A minibinder for an HTH hxlR-type domain-containing protein

The site on this HTH hxlR-type domain-containing protein posed a problem of mixed chemistry. Arginines, threonines and a glutamine lay beside nonpolar phenylalanine, methionine, valine and proline side chains, so a partner had to cover greasy surface without stranding polar groups away from water.

The target sequence was: MKKITSKSGCAVETTLSVIGGTWKPIILFRLLLGKMRFMQLAHSIPSVTQRMLTLQLRELECDGVILRTIYPEVPPRVEYELTELGFSLQPILEMMNDWGRNYQKINEVSNDNLDIT

The starting binder, a helical protein of 93 residues, was: MSKEEVLEKVVDADENGTDEKKDGILLYAQRLPDKYMAIVLDALEEIAKLKKENKKKPSKKNDERIEELKKEILEVFEKDGFEEFKKLVELFQ

Computed backbone of the complex, before any changes:
């Protein structure tokens, strides 16, 4: 876990240094459901490349919000899960999701584009 | 086992293997320096895409690109990673 001095003087900047960007909040949100293997995460986030997902997971592990566990099987089984610190983000992740859903309602996009998926 | 043989088994496992084999490839690639990891992972992902396209509509241009990408991975093996991927491939047995 790294320590970051806020350039703006606002602690939100610190939060973004850990979970900022497109992929990290989505990865963390998926892991709220339980531990996942790499390919399970990759399949659940179809637009992320495997290289990017690897780097994002490494950064999240370095910041102490996820844990990577390697089980000694043949071939080895690798799983990712939230740490206790990672789970403390759950209210934030849920509120981000709720806000996003409400924002979609306010901006009502053509139903054909949203309802197909 | 030669570098070419190890490469072909890695490519086959990435394209046709179980999720466990694919996860293994990603685990071992992470042991490389980041620049080499990026080359290997990006090349494998593009090879898999091109092979999928070839199943729908065979293309000599895709075949040539696949061989070019394999050469990039072999160049990484010349510098680093061959022994790690050889160990991984031996586990695929």
């Amino acid at each position: 876990m790294k320590k970051i001095t806020s350039k703006s003087g606002c602690a939100v900047e610190t939060t973004l240094s850990v979970i900022g960007g497109t992929w990290k909040p989505i990865i963390l949100f998926r892991l709220l459901l339980g531990k996942m293997r790499f390919m399970q995460l990759a399949h659940s986030i179809p637009s992320v490349t495997q290289r990017m997902l690897t780097l994002q997971l490494r950064e999240l592990e370095c910041d102490g919000v996820i844990l990577r566990t390697i089980y000694p099987e043949v071939p080895p089984r690798v799983e990712y899960e939230l740490t206790e610190l990672g789970f403390s983000l759950q209210p934030i992740l849920e509120m981000m999701n709720d806000w996003g859903r409400n924002y979609q309602k306010i901006n009502e996009v053509s139903n054909d584009n949203l309802d197909i998926t | 086992m030669s570098k070419e043989e190890v490469l072909e088994k890695v490519v086959d496992a990435d394209e046709n293997g179980t999720d466990e084999k694919k996860d293994g490839i990603l685990l071992y690639a992470q042991r490389l320096p980041d620049k080499y990891m990026a080359i290997v992972l990006d090349a494998l992902e593009e090879i898999a895409k091109l092979k999928k396209e070839n199943k729908k509509k065979p293309s000599k241009k895709n075949d040539e690109r696949i061989e070019e990408l394999k050469k990039e991975i072999l160049e990484v093996f010349e510098k680093d990673g061959f022994e790690e991927f050889k160990k991984l491939v031996e586990l695929f047995q």

The binder met the site mainly through its second and third helices. Each candidate carried one change to the incumbent, the best design up to that point, and was compared with it. All structures and effects on binding here were a model's predictions, plausible but unmeasured.

1. Changing Ala38 to Glu in the binder's third helix gave worse predicted binding than the starting design. The alanine had rested against target Arg51, and with glutamate the model could not place the binder with confidence. An acid beside an arginine looks attractive on paper, but there was probably too little room for the longer side chain.

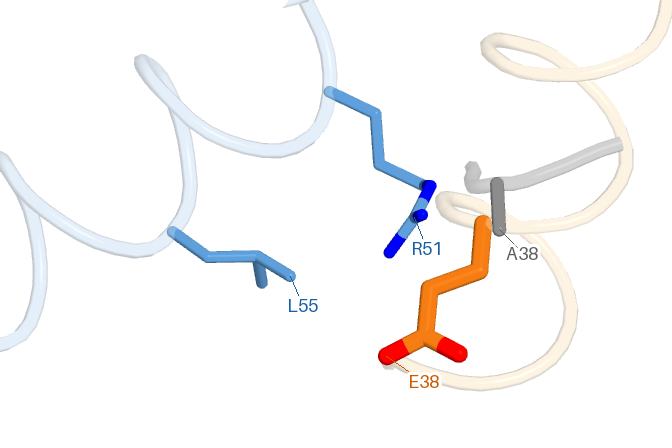
Binder Ala38 to Glu, with the old side chain in gray, the new one in orange, and target Arg51 and Leu55 in blue. In every panel, a dashed line is a polar contact in that particular model; the text goes by what most predictions agree on, which may be fewer bonds.

2. For Met37 to Tyr, also in the third helix, the prediction was a setback. The methionine had lain across target Thr54 and Leu55, whereas the tyrosine candidate had no reliable bound arrangement. A rigid ring presumably could not follow that helical surface as a flexible, nonpolar chain did.

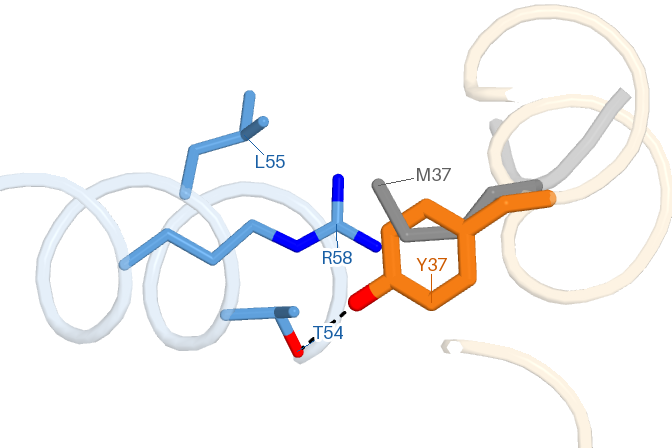
Binder Met37 to Tyr, shown with target Thr54, Leu55 and Arg58.

3. With Asp14 changed to Phe in the first helix, the binder ranked far above the incumbent in predicted binding. The aspartate had made no consistent contact, while the ring packed against target Gln50. Elsewhere, binder Leu26 reached target Met39, and binder Gln30 exchanged its hydrogen bond to target Arg68 for one to Thr54 and another, through its backbone, to Arg58. The gain may have come from both the new packing and this resettling. Phe14 was carried forward.

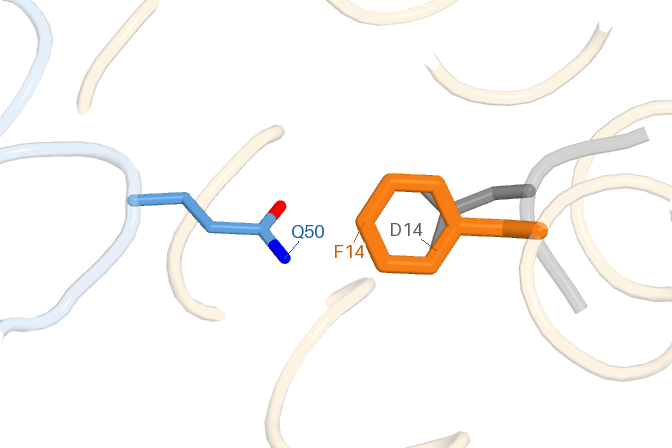
Binder Asp14 to Phe, shown with target Gln50.

4. The next candidate changed Leu41 to Asp in the third helix, and its computed binding was much weaker than the incumbent's. The leucine had leaned on target Arg51, and without it no convincing complex emerged. An arginine has a hydrocarbon stem as well as a charged tip, and a short carboxylate, costly to take out of water, was probably a poor neighbour for that stem.

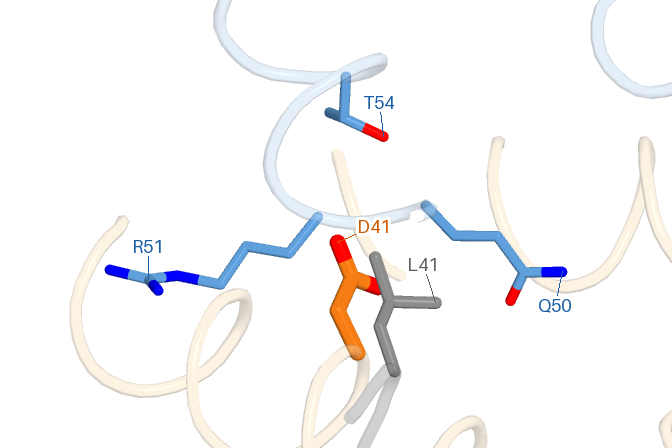
Binder Leu41 to Asp, with target Gln50, Arg51 and Thr54.

5. Changing Glu45 to Ala, further along the third helix, came out far worse in the model. The glutamate had packed against target Thr49 and Gln50 and formed a hydrogen bond to the Gln50 backbone. Alanine kept no regular contact, which suggested that this position needed a side chain long enough to reach the target.

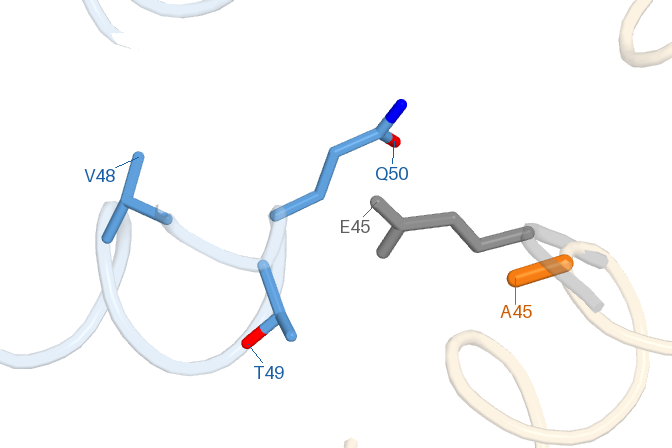
Binder Glu45 to Ala, with target Val48, Thr49 and Gln50.

6. Leu26 to Val, in the second helix, amounted to a predicted improvement. Leucine had touched target Phe38, Met39 and Gln50, and valine kept only Phe38. Binder Leu91 picked up target Pro75, while binder Leu41 eased away from target Arg51. These contacts did not readily explain the gain, although leucine's particular shape may have fitted awkwardly. Val26 joined Phe14 in the incumbent.

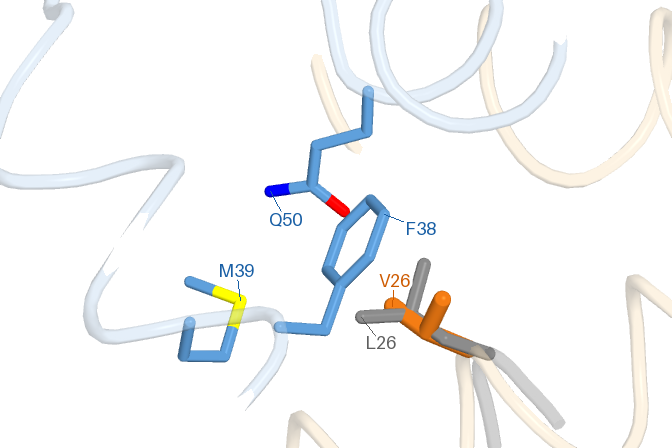
Binder Leu26 to Val, with target Phe38, Met39 and Gln50.

7. With Met37 changed to Gln, the binder fell far below the incumbent in expected affinity. Packing against target Thr54 gave way to a hydrogen bond with target Arg58. Binder Gln30 lost its backbone bond to that arginine and regained its bond to target Arg68, and binder Leu41 returned to target Arg51. Since glutamine is close to methionine in size, the likely lesson was that polar bonds could not replace nonpolar packing here.

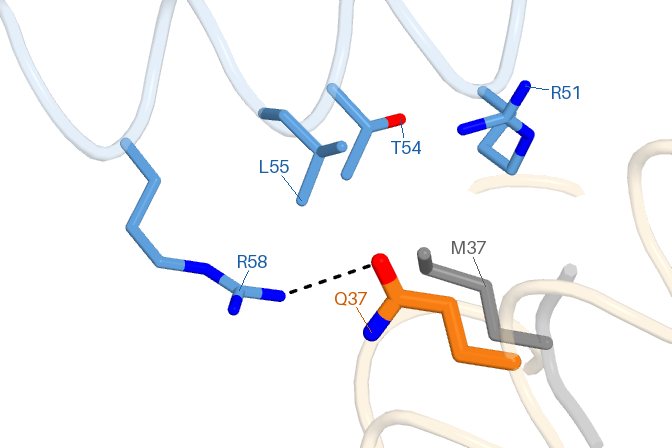
Binder Met37 to Gln, with target Arg51, Thr54, Leu55 and Arg58.

8. When Asp23 was changed to Leu in the second helix, modelled binding was much weaker than the incumbent's. The aspartate had formed a salt bridge with target Arg37, and had both packed against target Met39 and hydrogen bonded to its backbone. Leucine could supply neither polar interaction, which probably explained why the model found no trustworthy placement.

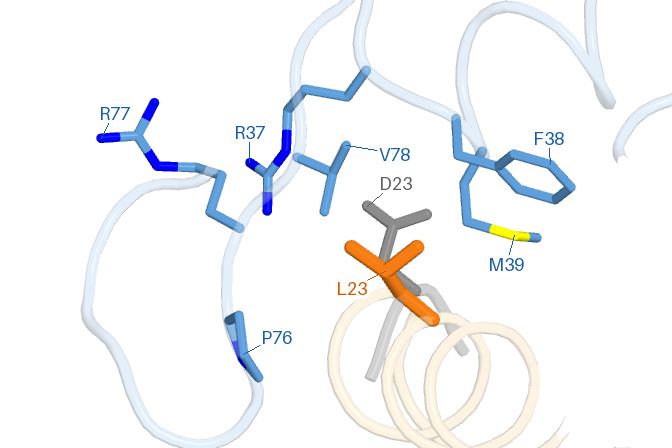
Binder Asp23 to Leu, with target Arg37, Phe38, Met39, Pro76, Arg77 and Val78.

9. Changing Arg31 to Phe in the second helix made predicted binding worse. The arginine had only grazed target Pro76, and the ring found no lasting partner. Binder Glu20 gained a salt bridge to target Arg37, and binder Met37 and Leu41 gained packing on target Leu55 and Arg51, respectively. However, binder Gln30 lost its hydrogen bonds to target Thr54 and Arg58, so the cost may have been indirect.

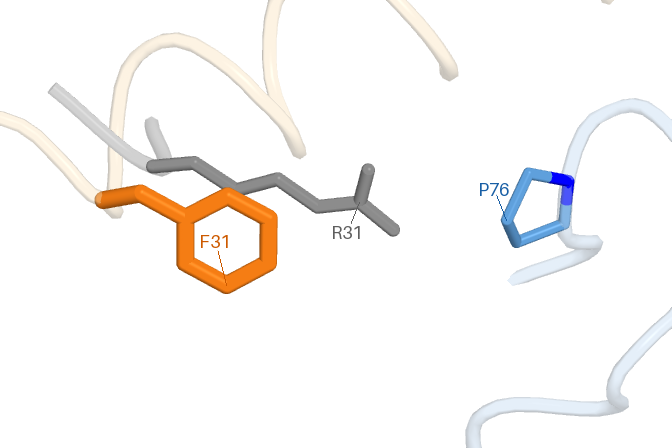
Binder Arg31 to Phe, shown with target Pro76.

10. For Asp23 to Pro, the computed result was a large setback. The aspartate's hold on target Arg37 and Met39 was gone, and the binder's position again became uncertain. Proline can also distort a helix, but the similar result with leucine pointed to the missing carboxylate as the common cause.

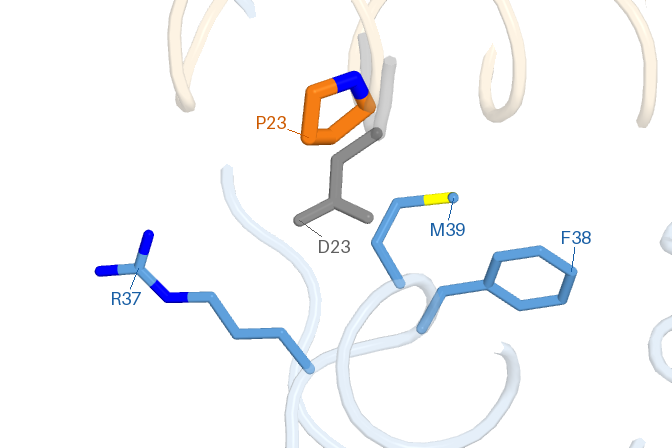
Binder Asp23 to Pro, with target Arg37, Phe38 and Met39.

11. With Arg31 changed to Leu, the binder ranked alongside the incumbent in predicted binding, and the change was not kept. Leucine made no steady contact where arginine had brushed target Pro76. Binder Met37 gained target Leu55, and binder Leu91 lost target Pro75. The arginine thus seemed dispensable, and the survival of binder Gln30's hydrogen bonds may have been what separated leucine from phenylalanine.

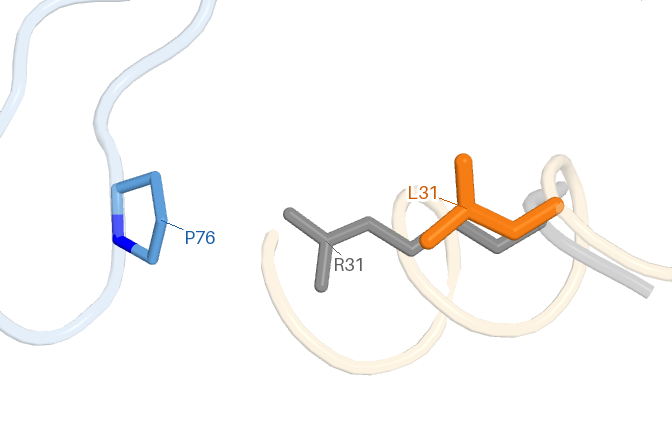
Binder Arg31 to Leu, shown with target Pro76.

12. The candidate changing Val26 to Ile had modelled binding on par with the incumbent's. Isoleucine kept target Phe38 and added Met39, while binder Glu20 gained a salt bridge to target Arg37 and binder Leu91 left target Pro75. The extra carbon was apparently accommodated without net benefit, and valine stayed.

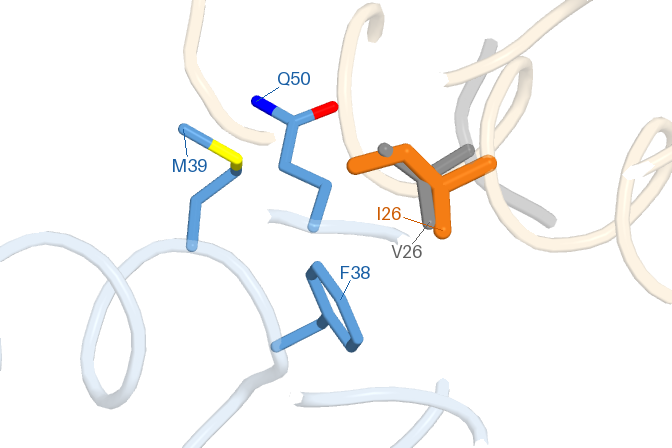
Binder Val26 to Ile, with target Phe38, Met39 and Gln50.

13. Changing Glu20 to Asp in the second helix gave equivalent predicted binding. The glutamate had been only marginally in touch with target Arg37, and the aspartate formed a salt bridge with it. That bridge may have added little because binder Asp23 already paired with the same arginine. Glu20 was retained.

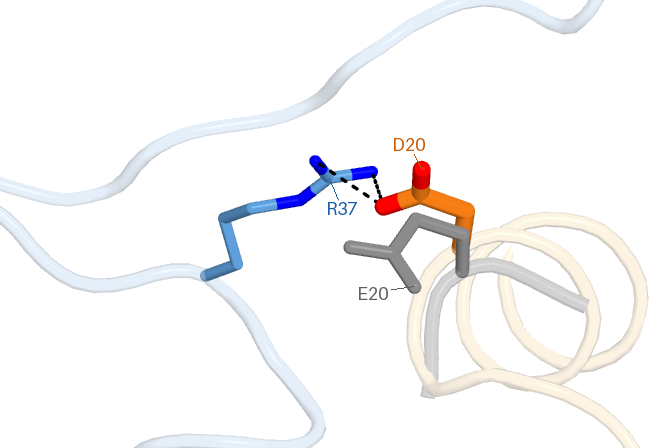
Binder Glu20 to Asp, shown with target Arg37.

14. Asp42 to Pro, in the third helix, was a setback in the model. Proline still lay against target Arg51 but could not keep the aspartate's salt bridge to it. Binder Phe14 also lost target Gln50, and binder Glu45 lost target Thr49. Both the missing charge and a disturbed helix were plausible causes, and this candidate could not separate them.

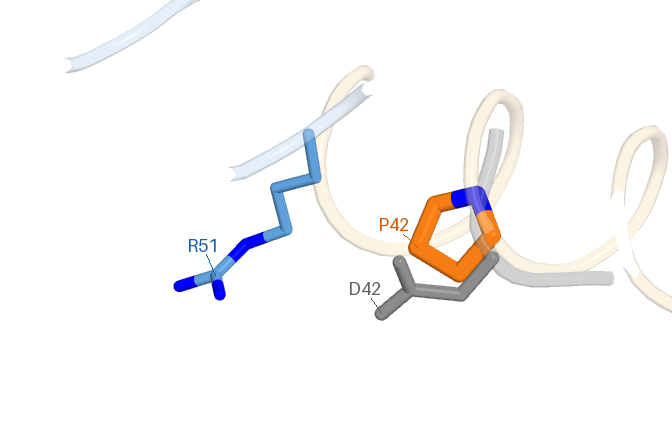
Binder Asp42 to Pro, shown with target Arg51.

15. With Leu27 changed to Tyr in the second helix, the binder rose above the incumbent in expected affinity. Both side chains packed against target Pro76 and Val78. Binder Asp23 added packing against target Arg37, while binder Leu91 lost target Pro75. Aromatic rings often sit well on prolines, so tyrosine may have covered the same patch more fully. Tyr27 was carried forward with Phe14 and Val26.

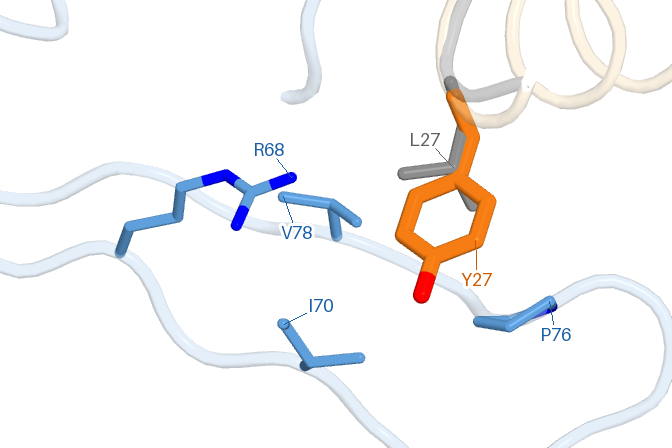
Binder Leu27 to Tyr, with target Arg68, Ile70, Pro76 and Val78.

16. When Leu41 was changed to Phe, computed binding matched that of the new incumbent. Leucine by then only skimmed target Gln50, Arg51 and Thr54, whereas the ring settled against Gln50 and Arg51. Taken with the aspartate result, this suggested that nonpolar character mattered more here than additional contact. Leucine stayed.

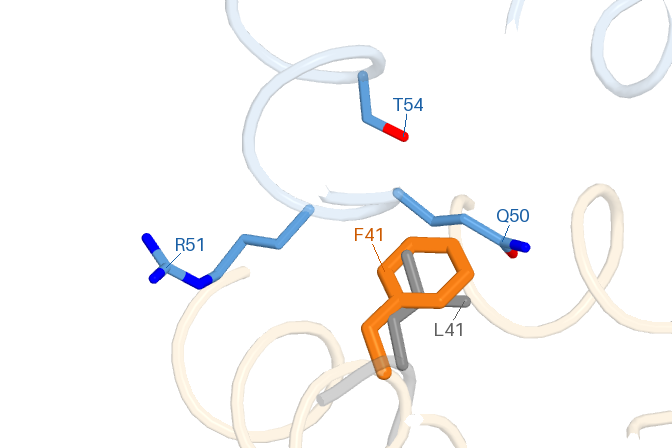
Binder Leu41 to Phe, with target Gln50, Arg51 and Thr54.

17. Changing Val26 to Met left predicted binding about the same, and valine was retained. Methionine kept target Phe38 and reached Gln50, while packing against target Arg51 passed from binder Ala38 to binder Leu41. Because methionine and isoleucine both matched valine, size alone was unlikely to have been leucine's drawback.

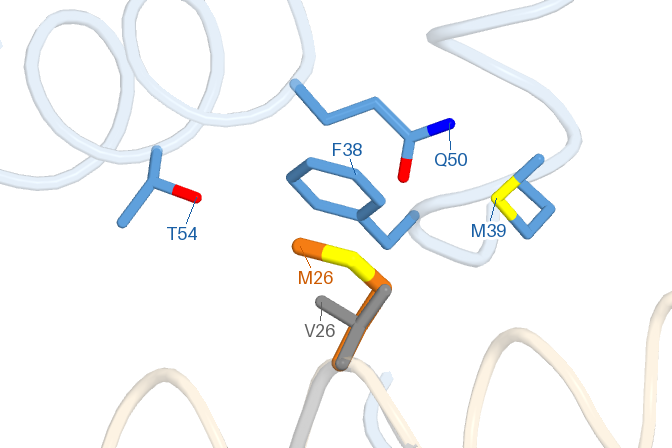
Binder Val26 to Met, with target Phe38, Met39, Gln50 and Thr54.

18. For Glu45 to Tyr, the prediction was a neutral change, and the incumbent stood. Tyrosine held on to target Thr49 but gave up the packing and backbone hydrogen bond at Gln50, while binder Leu41 regained target Arg51. Set beside alanine, this implied that the acid was replaceable, provided the side chain still reached the target.

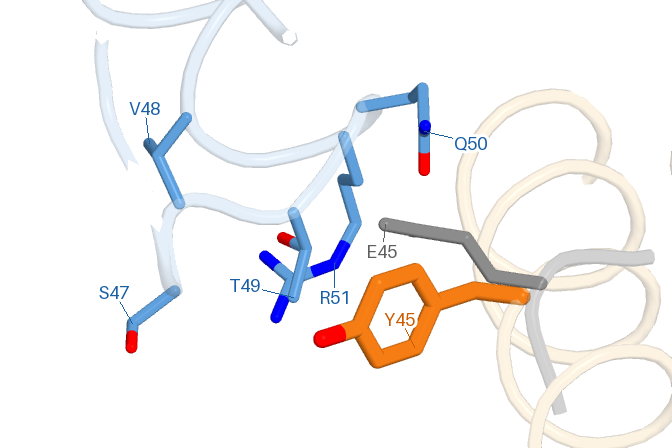
Binder Glu45 to Tyr, with target Ser47, Val48, Thr49, Gln50 and Arg51.

The best design of the series was candidate 15, which combined Asp14 to Phe, Leu26 to Val and Leu27 to Tyr. Its interface was modelled with confidence, and its predicted binding ranked far above that of the start.

Its sequence was: MSKEEVLEKVVDAFENGTDEKKDGIVYYAQRLPDKYMAIVLDALEEIAKLKKENKKKPSKKNDERIEELKKEILEVFEKDGFEEFKKLVELFQ

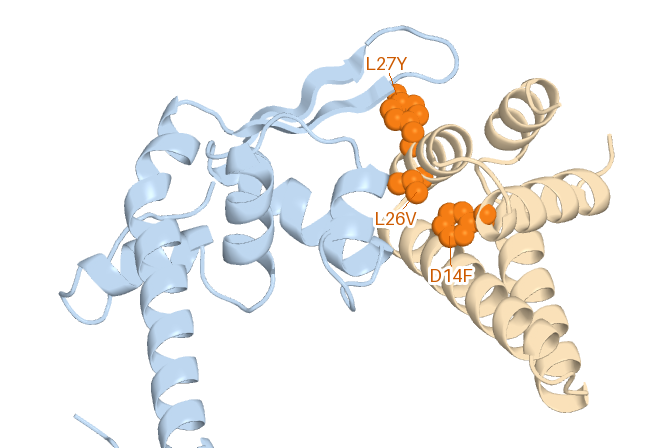
The whole final complex, with the target in pale blue, the binder in pale orange, and the changed side chains Phe14, Val26 and Tyr27 as orange spheres.

The predictions favored a binder that met the target's arginines with well-placed acids. Binder Asp23, engaging target Arg37 and the Met39 backbone, was the clearest case. Binder Asp42 paired with target Arg51, though only proline was tried in its place, and binder Asp34 paired with target Arg58 but was never varied. Binder Gln30, also unvaried, supplied hydrogen bonds to target Thr54 and Arg58.

Around these, the model preferred aromatic rings at binder positions 14 and 27, the first against target Gln50 and the second over target Pro76 and Val78. It favored methionine at binder position 37 against target Thr54, and valine, isoleucine or methionine over leucine at position 26 against target Phe38. On the binder's third helix it also favored a small residue at 38, a nonpolar one at 41, and one at 45 long enough to reach target Thr49.

The predictions argued against removing the binder's Asp23, introducing proline into the contact helices, or placing tyrosine or glutamine at 37, phenylalanine at 31 or alanine at 45. They also disfavored acids at binder positions 38 and 41, close as both were to target Arg51.